# Designing an antibody Fv against an actinomycete SCP domain protein

The target is a bacterial SCP orthologue domain-containing protein from Actinomycetes.

Target sequence, possibly a single domain: MPAQPIPAEELRAAVEPVRAWLAGEAEQPPRAAVGAAVKTSARWLAQQAPGRSVEVRVPPHVAVQCIAGPRHTRGTPPNVVETDAATWLRLATGTLDWATAAADGKLTASGNRADLSGHLPLSPLSPSGRHRGQKPSPG

Starting Fv, numbered sequentially along each chain: VH: QVQLVQSGAEVKKPGASVKVSCKASGYDFLFSITHWVRQAPGQGLEWMGRISFFTGRTKYAPRLQDRVTMTRDTSTSTVYMELSSLRSEDTAVYYCARDGDDNTLYWGQGTTVTVSS VL: DVVMTQSPLSLPVTLGQPASISCKSSQSLVKYKRYIYLNWFQQRPGQSPRRLIYENSNRDSGVPDRFSGSGSGTDFTLKISRVEAEDVGVYYCMQYVQLPLTFGQGTRLEIK

A model of the two together, with the target as the first chain:
Amino acid sequence: MPAQPIPAEELRAAVEPVRAWLAGEAEQPPRAAVGAAVKTSARWLAQQAPGRSVEVRVPPHVAVQCIAGPRHTRGTPPNVVETDAATWLRLATGTLDWATAAADGKLTASGNRADLSGHLPLSPLSPSGRHRGQKPSPG
Amino acid sequence: QVQLVQSGAEVKKPGASVKVSCKASGYDFLFSITHWVRQAPGQGLEWMGRISFFTGRTKYAPRLQDRVTMTRDTSTSTVYMELSSLRSEDTAVYYCARDGDDNTLYWGQGTTVTVSS
Amino acid sequence: DVVMTQSPLSLPVTLGQPASISCKSSQSLVKYKRYIYLNWFQQRPGQSPRRLIYENSNRDSGVPDRFSGSGSGTDFTLKISRVEAEDVGVYYCMQYVQLPLTFGQGTRLEIK
Repeated sequence: MPAQPIPAEELRAAVEPVRAWLAGEAEQPPRAAVGAAVKTSARWLAQQAPGRSVEVRVPPHVAVQCIAGPRHTRGTPPNVVETDAATWLRLATGTLDWATAAADGKLTASGNRADLSGHLPLSPLSPSGRHRGQKPSPG
Repeated sequence: QVQLVQSGAEVKKPGASVKVSCKASGYDFLFSITHWVRQAPGQGLEWMGRISFFTGRTKYAPRLQDRVTMTRDTSTSTVYMELSSLRSEDTAVYYCARDGDDNTLYWGQGTTVTVSS
Repeated sequence: DVVMTQSPLSLPVTLGQPASISCKSSQSLVKYKRYIYLNWFQQRPGQSPRRLIYENSNRDSGVPDRFSGSGSGTDFTLKISRVEAEDVGVYYCMQYVQLPLTFGQGTRLEIK
């Protein structure tokens, strides 16, 4: 795992070359751009939700461990989420929601804790993104 | 097996219109971009435009934008290209090519359009 | 529009010998400081085009390793290390850095 934290702006910059493609508005970008976006976004998730209870796999680009909870022990099923690059990036940007991706067979989630819907989309990448200047309502 | 199947050859007179279809099967192309490329006899390839299958939004080559219309039918996974006010220089083979998520570019078999008086 | 200029336009080659095709663009095909928006296509006689090389240097699925792409900026080259009979056809470079997408004029490879 890299020791350096990933700033939100680095994540946005890594994803920018792929956004139009993820939305179905442009042809597929260079493969290197897809790989960089996948690696940076998966590593950002692991940074924001550290732990070893869930493994996220986006072959062939990256595998990260994330999410607090009991570590996988030998002899029990691991908690694994596996997707292709396009599906991962659509989940991360909010272009595709978790339930739809699962229902369409675009991801597999095995193990009792392999539900990342509460962690996606990644907040710096969300389509609604937190608008600058918008304040939460007072409770 | 993935296939893009285009409609059959057309013979048209100058001033008419032609509508070529491109039907995809064997793969889910929801987020795909379909390009149309034509090739006049003995000539190179010319990009005509593209359509997003997901949104239906189009981008056309500026030389053709006043005469070309692309549409799609999501229920049949079919894309259409219509070229109006045909001229003899529009005689060409018209290809569709579909750019999917799997880093593969699929091509239709081509549709010959002949414009002659 | 980005103009793509290929040379040569006609390339007769003896079987087993190397071939080299140049493609020059009127502006850089590099975007985001590192990504090259250039593909190469092959069109065999009587067939639809097919993508041969994507992102300048990556062979598409099923493309033999005798094909390679190289270059940067505005100057690109497709090489065939040893030409085989099945390589006869027309080769096109294409940029996708901006719309409209544009092709080179094509290079017709023939066996002499």

All structures and changes in binding described here are predictions, not measurements.

## Round 1

Problem: How does the starting design fare with VH D99S in CDR-H3 and VL Y96F in CDR-L3?

Solution: It suffers a large predicted loss, so the starting design remains the incumbent, the best so far. VH D99 lies against target Q28 and hydrogen-bonds to its backbone, while VL Y96 grazes target E27 through P30. Serine may be too short to keep that bond, but the variant cannot be placed reliably, and either replacement could be responsible.

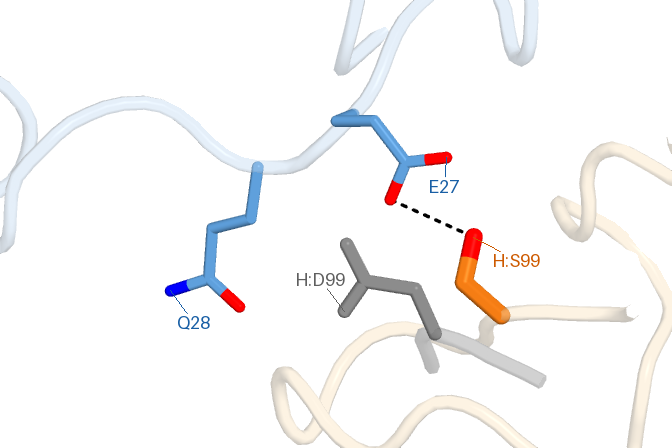
VH D99S near target E27 and Q28, with the old side chain gray, the new one orange and target residues blue. The close-ups each come from a single predicted structure, whose polar contacts are dashed; the discussion ignores those that don't recur across predictions.

## Round 2

Problem: What follows from VH S52D and R57Q in CDR-H2, together with VH D99E?

Solution: The variant ranks far lower and is dropped. In the incumbent, VH S52 and D99 hydrogen-bond to the target backbone at G24 and Q28 respectively, and VH R57 forms a salt bridge with target E25. No dependable pose emerges, but adding an acid and removing a base beside an acidic loop plausibly hurts.

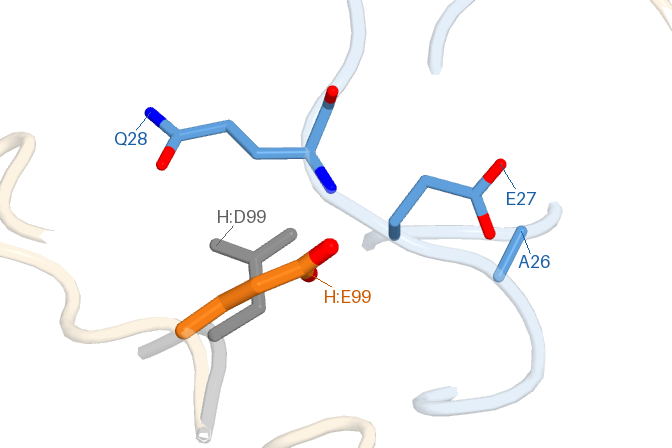
VH D99E, overlaid on the earlier pose, with target A26, E27 and Q28.

## Round 3

Problem: What if VH S52D is paired with VH I33L in CDR-H1?

Solution: The calculation strongly disfavors the pair. VH I33 rests on target G24, E25 and A26, so both replacements affect contacts with the same loop. The new geometry is uncertain. VH S52D is a suspect because it also appears in round 2, although neither round isolates it.

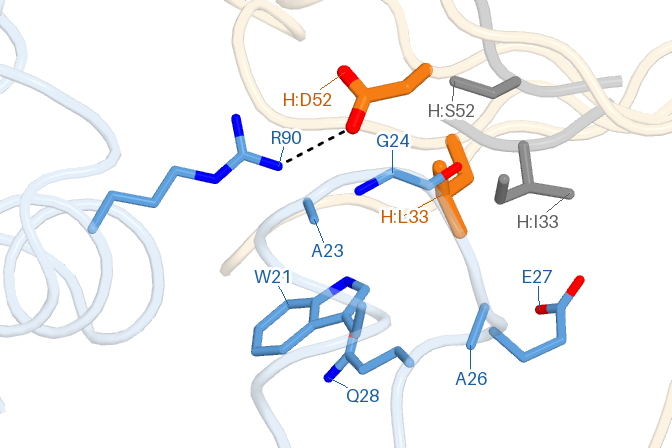
VH I33L and S52D, with target residues including G24, A26 and E27.

## Round 4

Problem: What does adding a hydroxyl through VH F54Y in CDR-H2 do?

Solution: The ranking is essentially unchanged, and the incumbent stays. Either ring only brushes target A23, which suggests that the hydroxyl finds little to do at this edge of the interface.

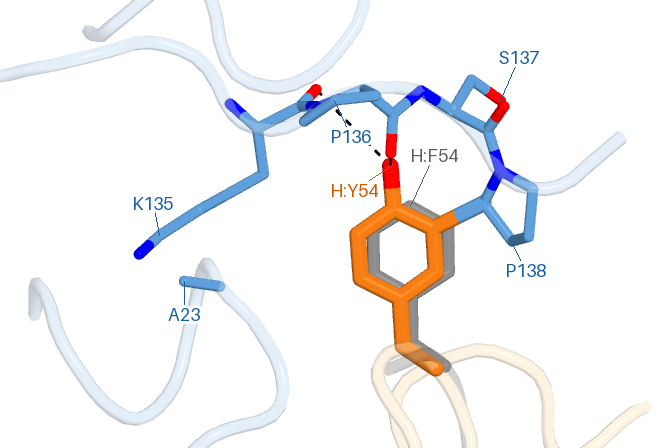
VH F54Y with target A23 and K135 through P138.

## Round 5

Problem: How do VH I33H and VL Y32N, in the first CDR of each chain, compare with the incumbent?

Solution: Together they are far inferior by the score. Histidine brings a polar ring to where VH I33 meets target G24 through A26, and asparagine removes the VL Y32 ring that leans on target P17. Either could spoil the packing, but there is no trustworthy model of the complex to tell which.

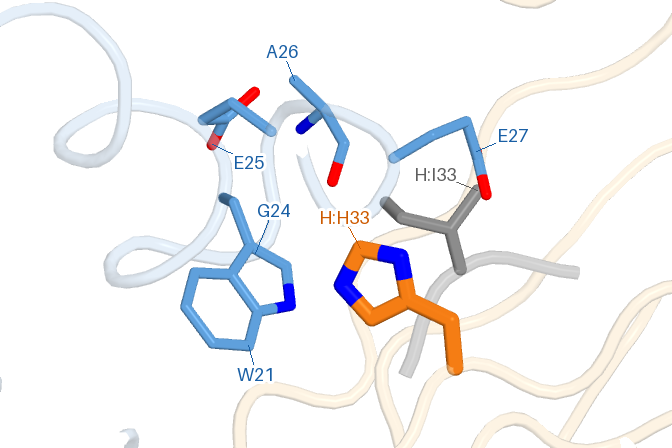
VH I33H with target W21 and G24 through E27.

## Round 6

Problem: What is the effect of VH F31Q alone, in CDR-H1?

Solution: The modelled interface deteriorates sharply. VH F31 lies against target R90, whose long side chain and flat, charged tip make a good partner for an aromatic ring. A flexible amide probably cannot supply the same surface, and the variant has no well-defined placement.

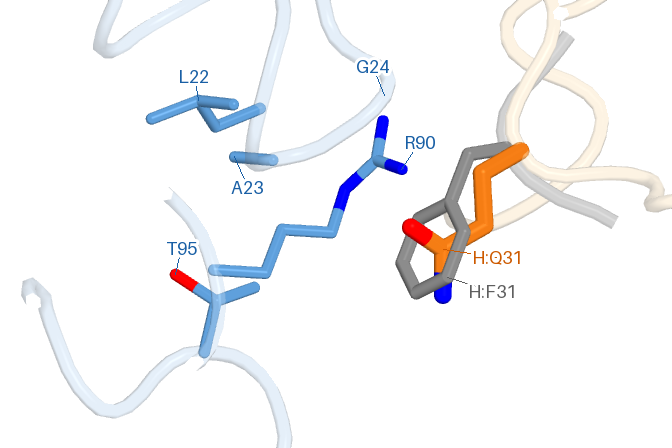
VH F31Q, overlaid on the earlier pose, with target L22 through G24, R90 and T95.

## Round 7

Problem: What happens when VH I33A trims a side chain to a methyl group?

Solution: The variant ranks about level with the incumbent and is not adopted. Packing against target G24 through A26 dwindles to light contact with A26 and E27, and VL E55 loses its hydrogen bond to the backbone of target R31. The contacts do not explain why this costs so little, but isoleucine's bulk appears dispensable.

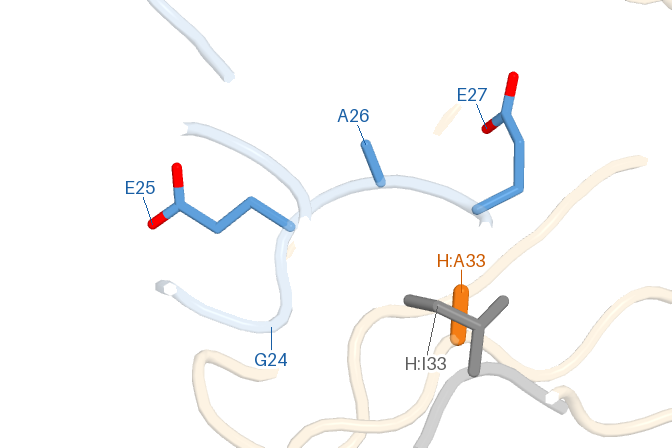
VH I33A with target G24 through E27.

## Round 8

Problem: How does the design respond to VH S52W?

Solution: The result is a large predicted loss. Tryptophan lacks the hydroxyl that bonds to the backbone of target G24, and it probably needs more room than this close approach allows. Crowding remains an inference, since the variant's pose is unresolved.

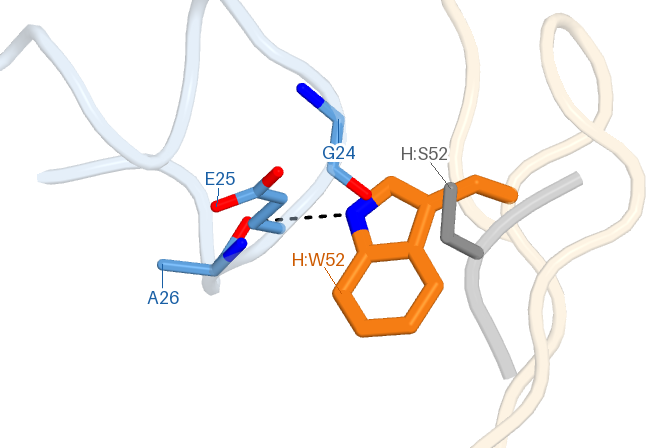
VH S52W with target G24, E25 and A26.

## Round 9

Problem: What comes of reversing a charge in CDR-H2 with VH R50D?

Solution: The reversal is heavily disfavored by the calculation. VH R50 makes a salt bridge with target E27 and a hydrogen bond to the backbone of target E25. No reliable complex is predicted for aspartate, which would be expected to forfeit both and to repel the acidic loop.

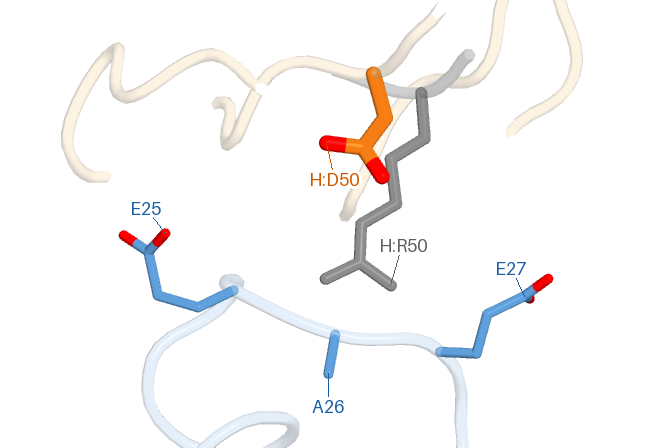
VH R50D with target E25, A26 and E27.

## Round 10

Problem: Where does a design with VH F31W, VH F54H and, in CDR-L1, VL Y35F rank?

Solution: It roughly ties with the incumbent, which stays. VH W31 keeps the contact with target R90 and also reaches L22, A23 and T95. VH H54 still just skims target A23, and VH R57 gains packing against target E25. VL F35 retains target P30, A32 and A33 but loses P17. These shifts may offset one another, or each may matter little.

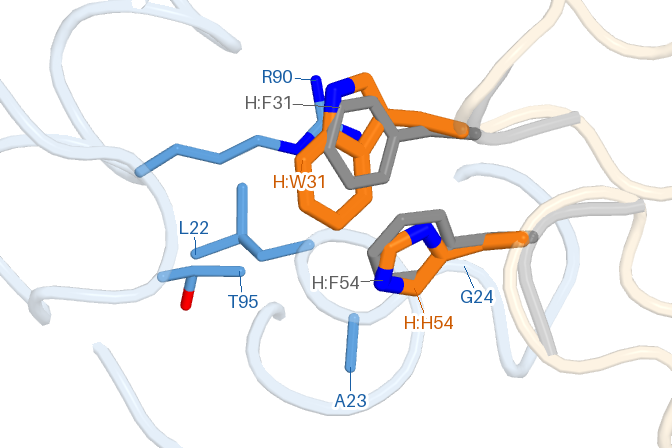
VH F31W and F54H with target L22 through G24, R90 and T95.

## Round 11

Problem: What does the calculation make of VH F31N?

Solution: It ranks the variant far lower. The ring that meets target R90 is gone, and the Fv finds no convincing position. With glutamine behaving alike and tryptophan tolerated in round 10, this site seems to need an aromatic face.

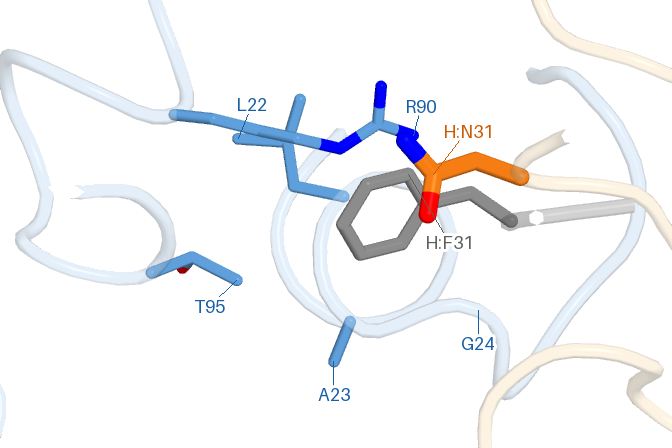
VH F31N, overlaid on the earlier pose, with target L22 through G24, R90 and T95.

## Round 12

Problem: What results from combining VH F31Y, VH T104D in CDR-H3 and VL L101N in CDR-L3?

Solution: The combination brings a predicted gain and becomes the incumbent. VH Y31 keeps a ring against target R90 and also meets G24. VH D104 loses threonine's faint contact with target Q28, while VL N101, like leucine, only grazes target E27.

Elsewhere, the backbones of VH G100 and D102 gain hydrogen bonds to target W21 and Q28 respectively, and VH I33 now presses on target E27. CDR-H3 may be better seated, though no single replacement can take the credit.

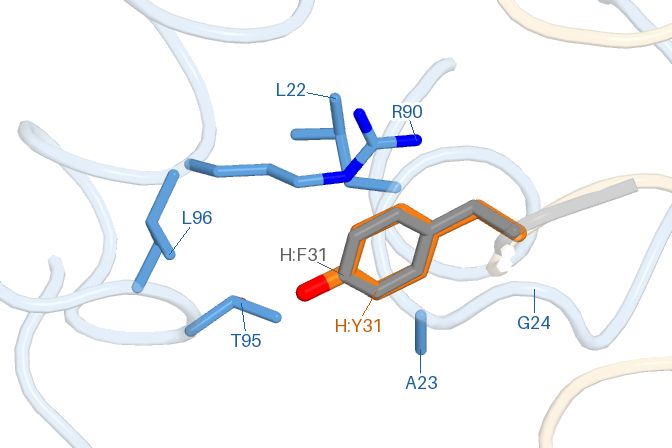
VH F31Y with target residues including G24, R90 and T95.

## Round 13

Problem: How does VH D99S fare on its own in this incumbent?

Solution: It is inferior by the score, so aspartate stays. VH D99 lies against target E27 and Q28 and bonds to the Q28 backbone, whereas serine scarcely reaches E27. Target E27 also loses its salt bridge with VH R50 and its packing with VH I33 and H35, although it gains a hydrogen bond from VH H35. Aspartate therefore seems to help hold the target loop in place for its neighbors.

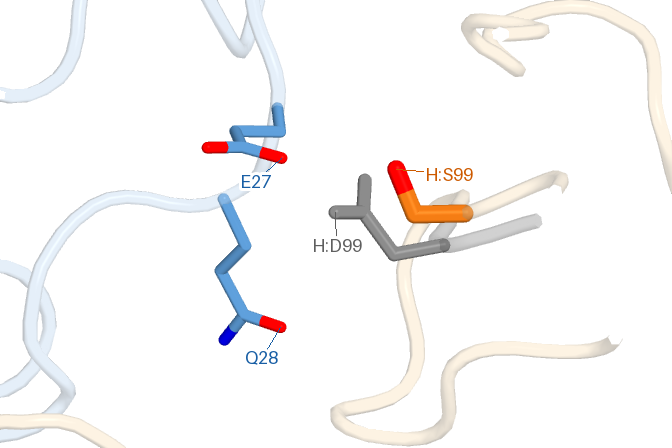
VH D99S with target E27 and Q28.

## Round 14

Problem: What does VH S52H do to the ranking?

Solution: The variant falls far below the incumbent. Its contacts cannot be assigned with confidence, but histidine, like tryptophan and aspartate, is larger than serine. A tight space where a small hydroxyl bonds to the backbone of target G24 would fit all of these results.

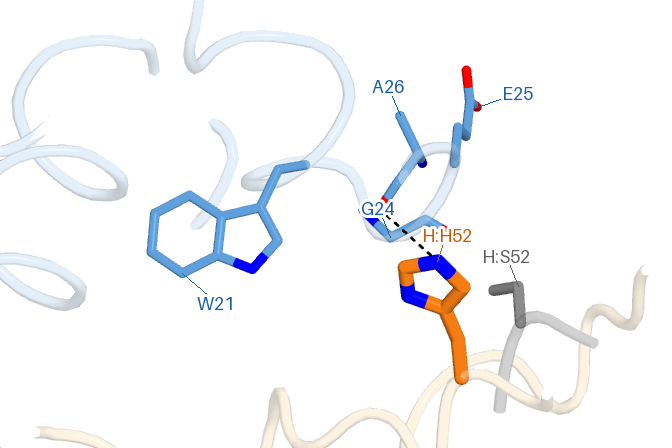
VH S52H with target W21 and G24 through A26.

## Round 15

Problem: What is the outcome of VL L38F in CDR-L1?

Solution: The modelled interface improves, and the replacement is carried forward. Neither leucine nor phenylalanine makes lasting contact with the target. However, VH H35 gains a hydrogen bond to target E27, while VH D99 now lies close to that same acid, a normally unfavorable pairing. The ring may adjust packing within the Fv and so act indirectly.

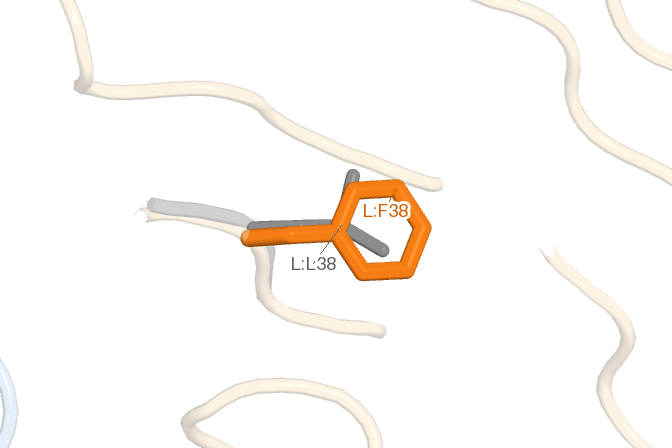
VL L38F, with no target residue close enough to draw.

## Round 16

Problem: What happens with VH D28I in CDR-H1 plus VL N101K?

Solution: The pair gives a predicted loss and is not kept. Lysine turns the hydrogen bond that VL N101 now makes with target E27 into a salt bridge, but isoleucine gives up the salt bridge from VH D28 to target K106.

The backbone bonds from VH G100 and D102 to target W21 and Q28 also vanish, while new hydrogen bonds link VH Y27 to target K106 and the VH N103 backbone to target Q28. The new contacts apparently do not make up for the old, though the two replacements cannot be judged separately.

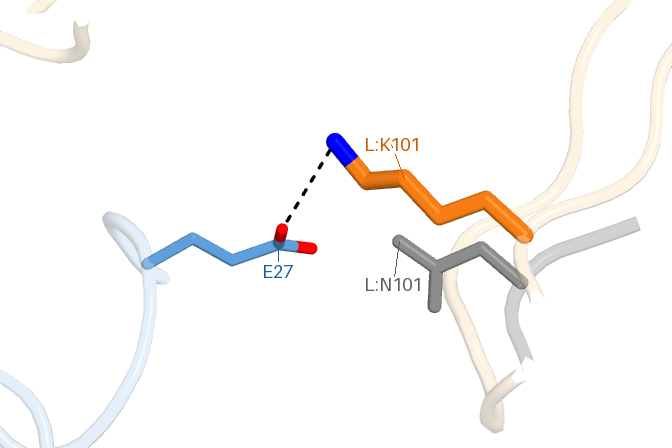
VL N101K with target E27.

## Round 17

Problem: How do VL N56V and N58I, both in CDR-L2, affect the design?

Solution: The variant is superior by the score, and both replacements are kept. Neither position holds a steady contact with the target before or after, so the contacts do not explain the result. The branched, nonpolar side chains might settle the loop beside VL Y54 and E55, which do meet the target.

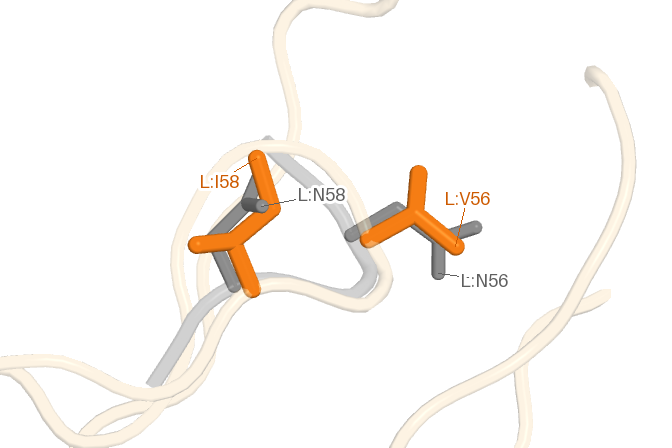
VL N56V and N58I, with no target residue close enough to draw.

## The final design

The round 17 design is the best overall and ranks far higher than the start. It carries VH F31Y and T104D, with VL L38F, N56V, N58I and L101N.

Final sequence: VH: QVQLVQSGAEVKKPGASVKVSCKASGYDFLYSITHWVRQAPGQGLEWMGRISFFTGRTKYAPRLQDRVTMTRDTSTSTVYMELSSLRSEDTAVYYCARDGDDNDLYWGQGTTVTVSS VL: DVVMTQSPLSLPVTLGQPASISCKSSQSLVKYKRYIYFNWFQQRPGQSPRRLIYEVSIRDSGVPDRFSGSGSGTDFTLKISRVEAEDVGVYYCMQYVQLPNTFGQGTRLEIK

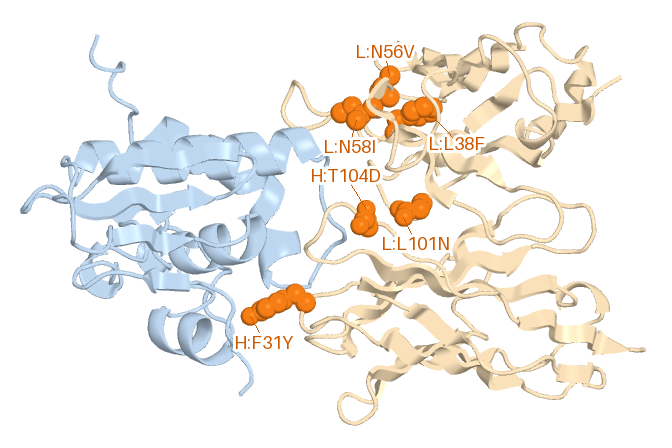
The whole final complex, with the target pale blue, the binder pale orange and side chains that differ from the start as orange spheres.

## What this target wants from a binder

The predictions favor a polar grip on the target's acidic loop from G24 to Q28. That means a positive charge at VH R50 for target E27, a small hydroxyl at VH S52 for the backbone of target G24, and aspartate at VH D99 for the backbone of target Q28. In support, VH R57 pairs with target E25, and VH H35 and VL N101 hydrogen-bond to target E27.

Beside this loop, they favor an aromatic ring at VH position 31 against target R90. The best model also keeps the acids VH D101 and D28 opposite target R90 and K106. VL Y32, Y35, Y37 and Y96 cover target prolines P17, P29 and P30, and VL E55 bonds to the backbone of target R31 and A32, although none of these acids or VL tyrosines is tested alone.

The calculation disfavors amides at VH 31, an acid at VH 50, bulky side chains at VH 52 and serine at VH 99, while tolerating alanine at VH 33 and other rings at VH 54. Away from direct contact, it favors phenylalanine at VL 38 and the pairing of valine and isoleucine at VL 56 and 58.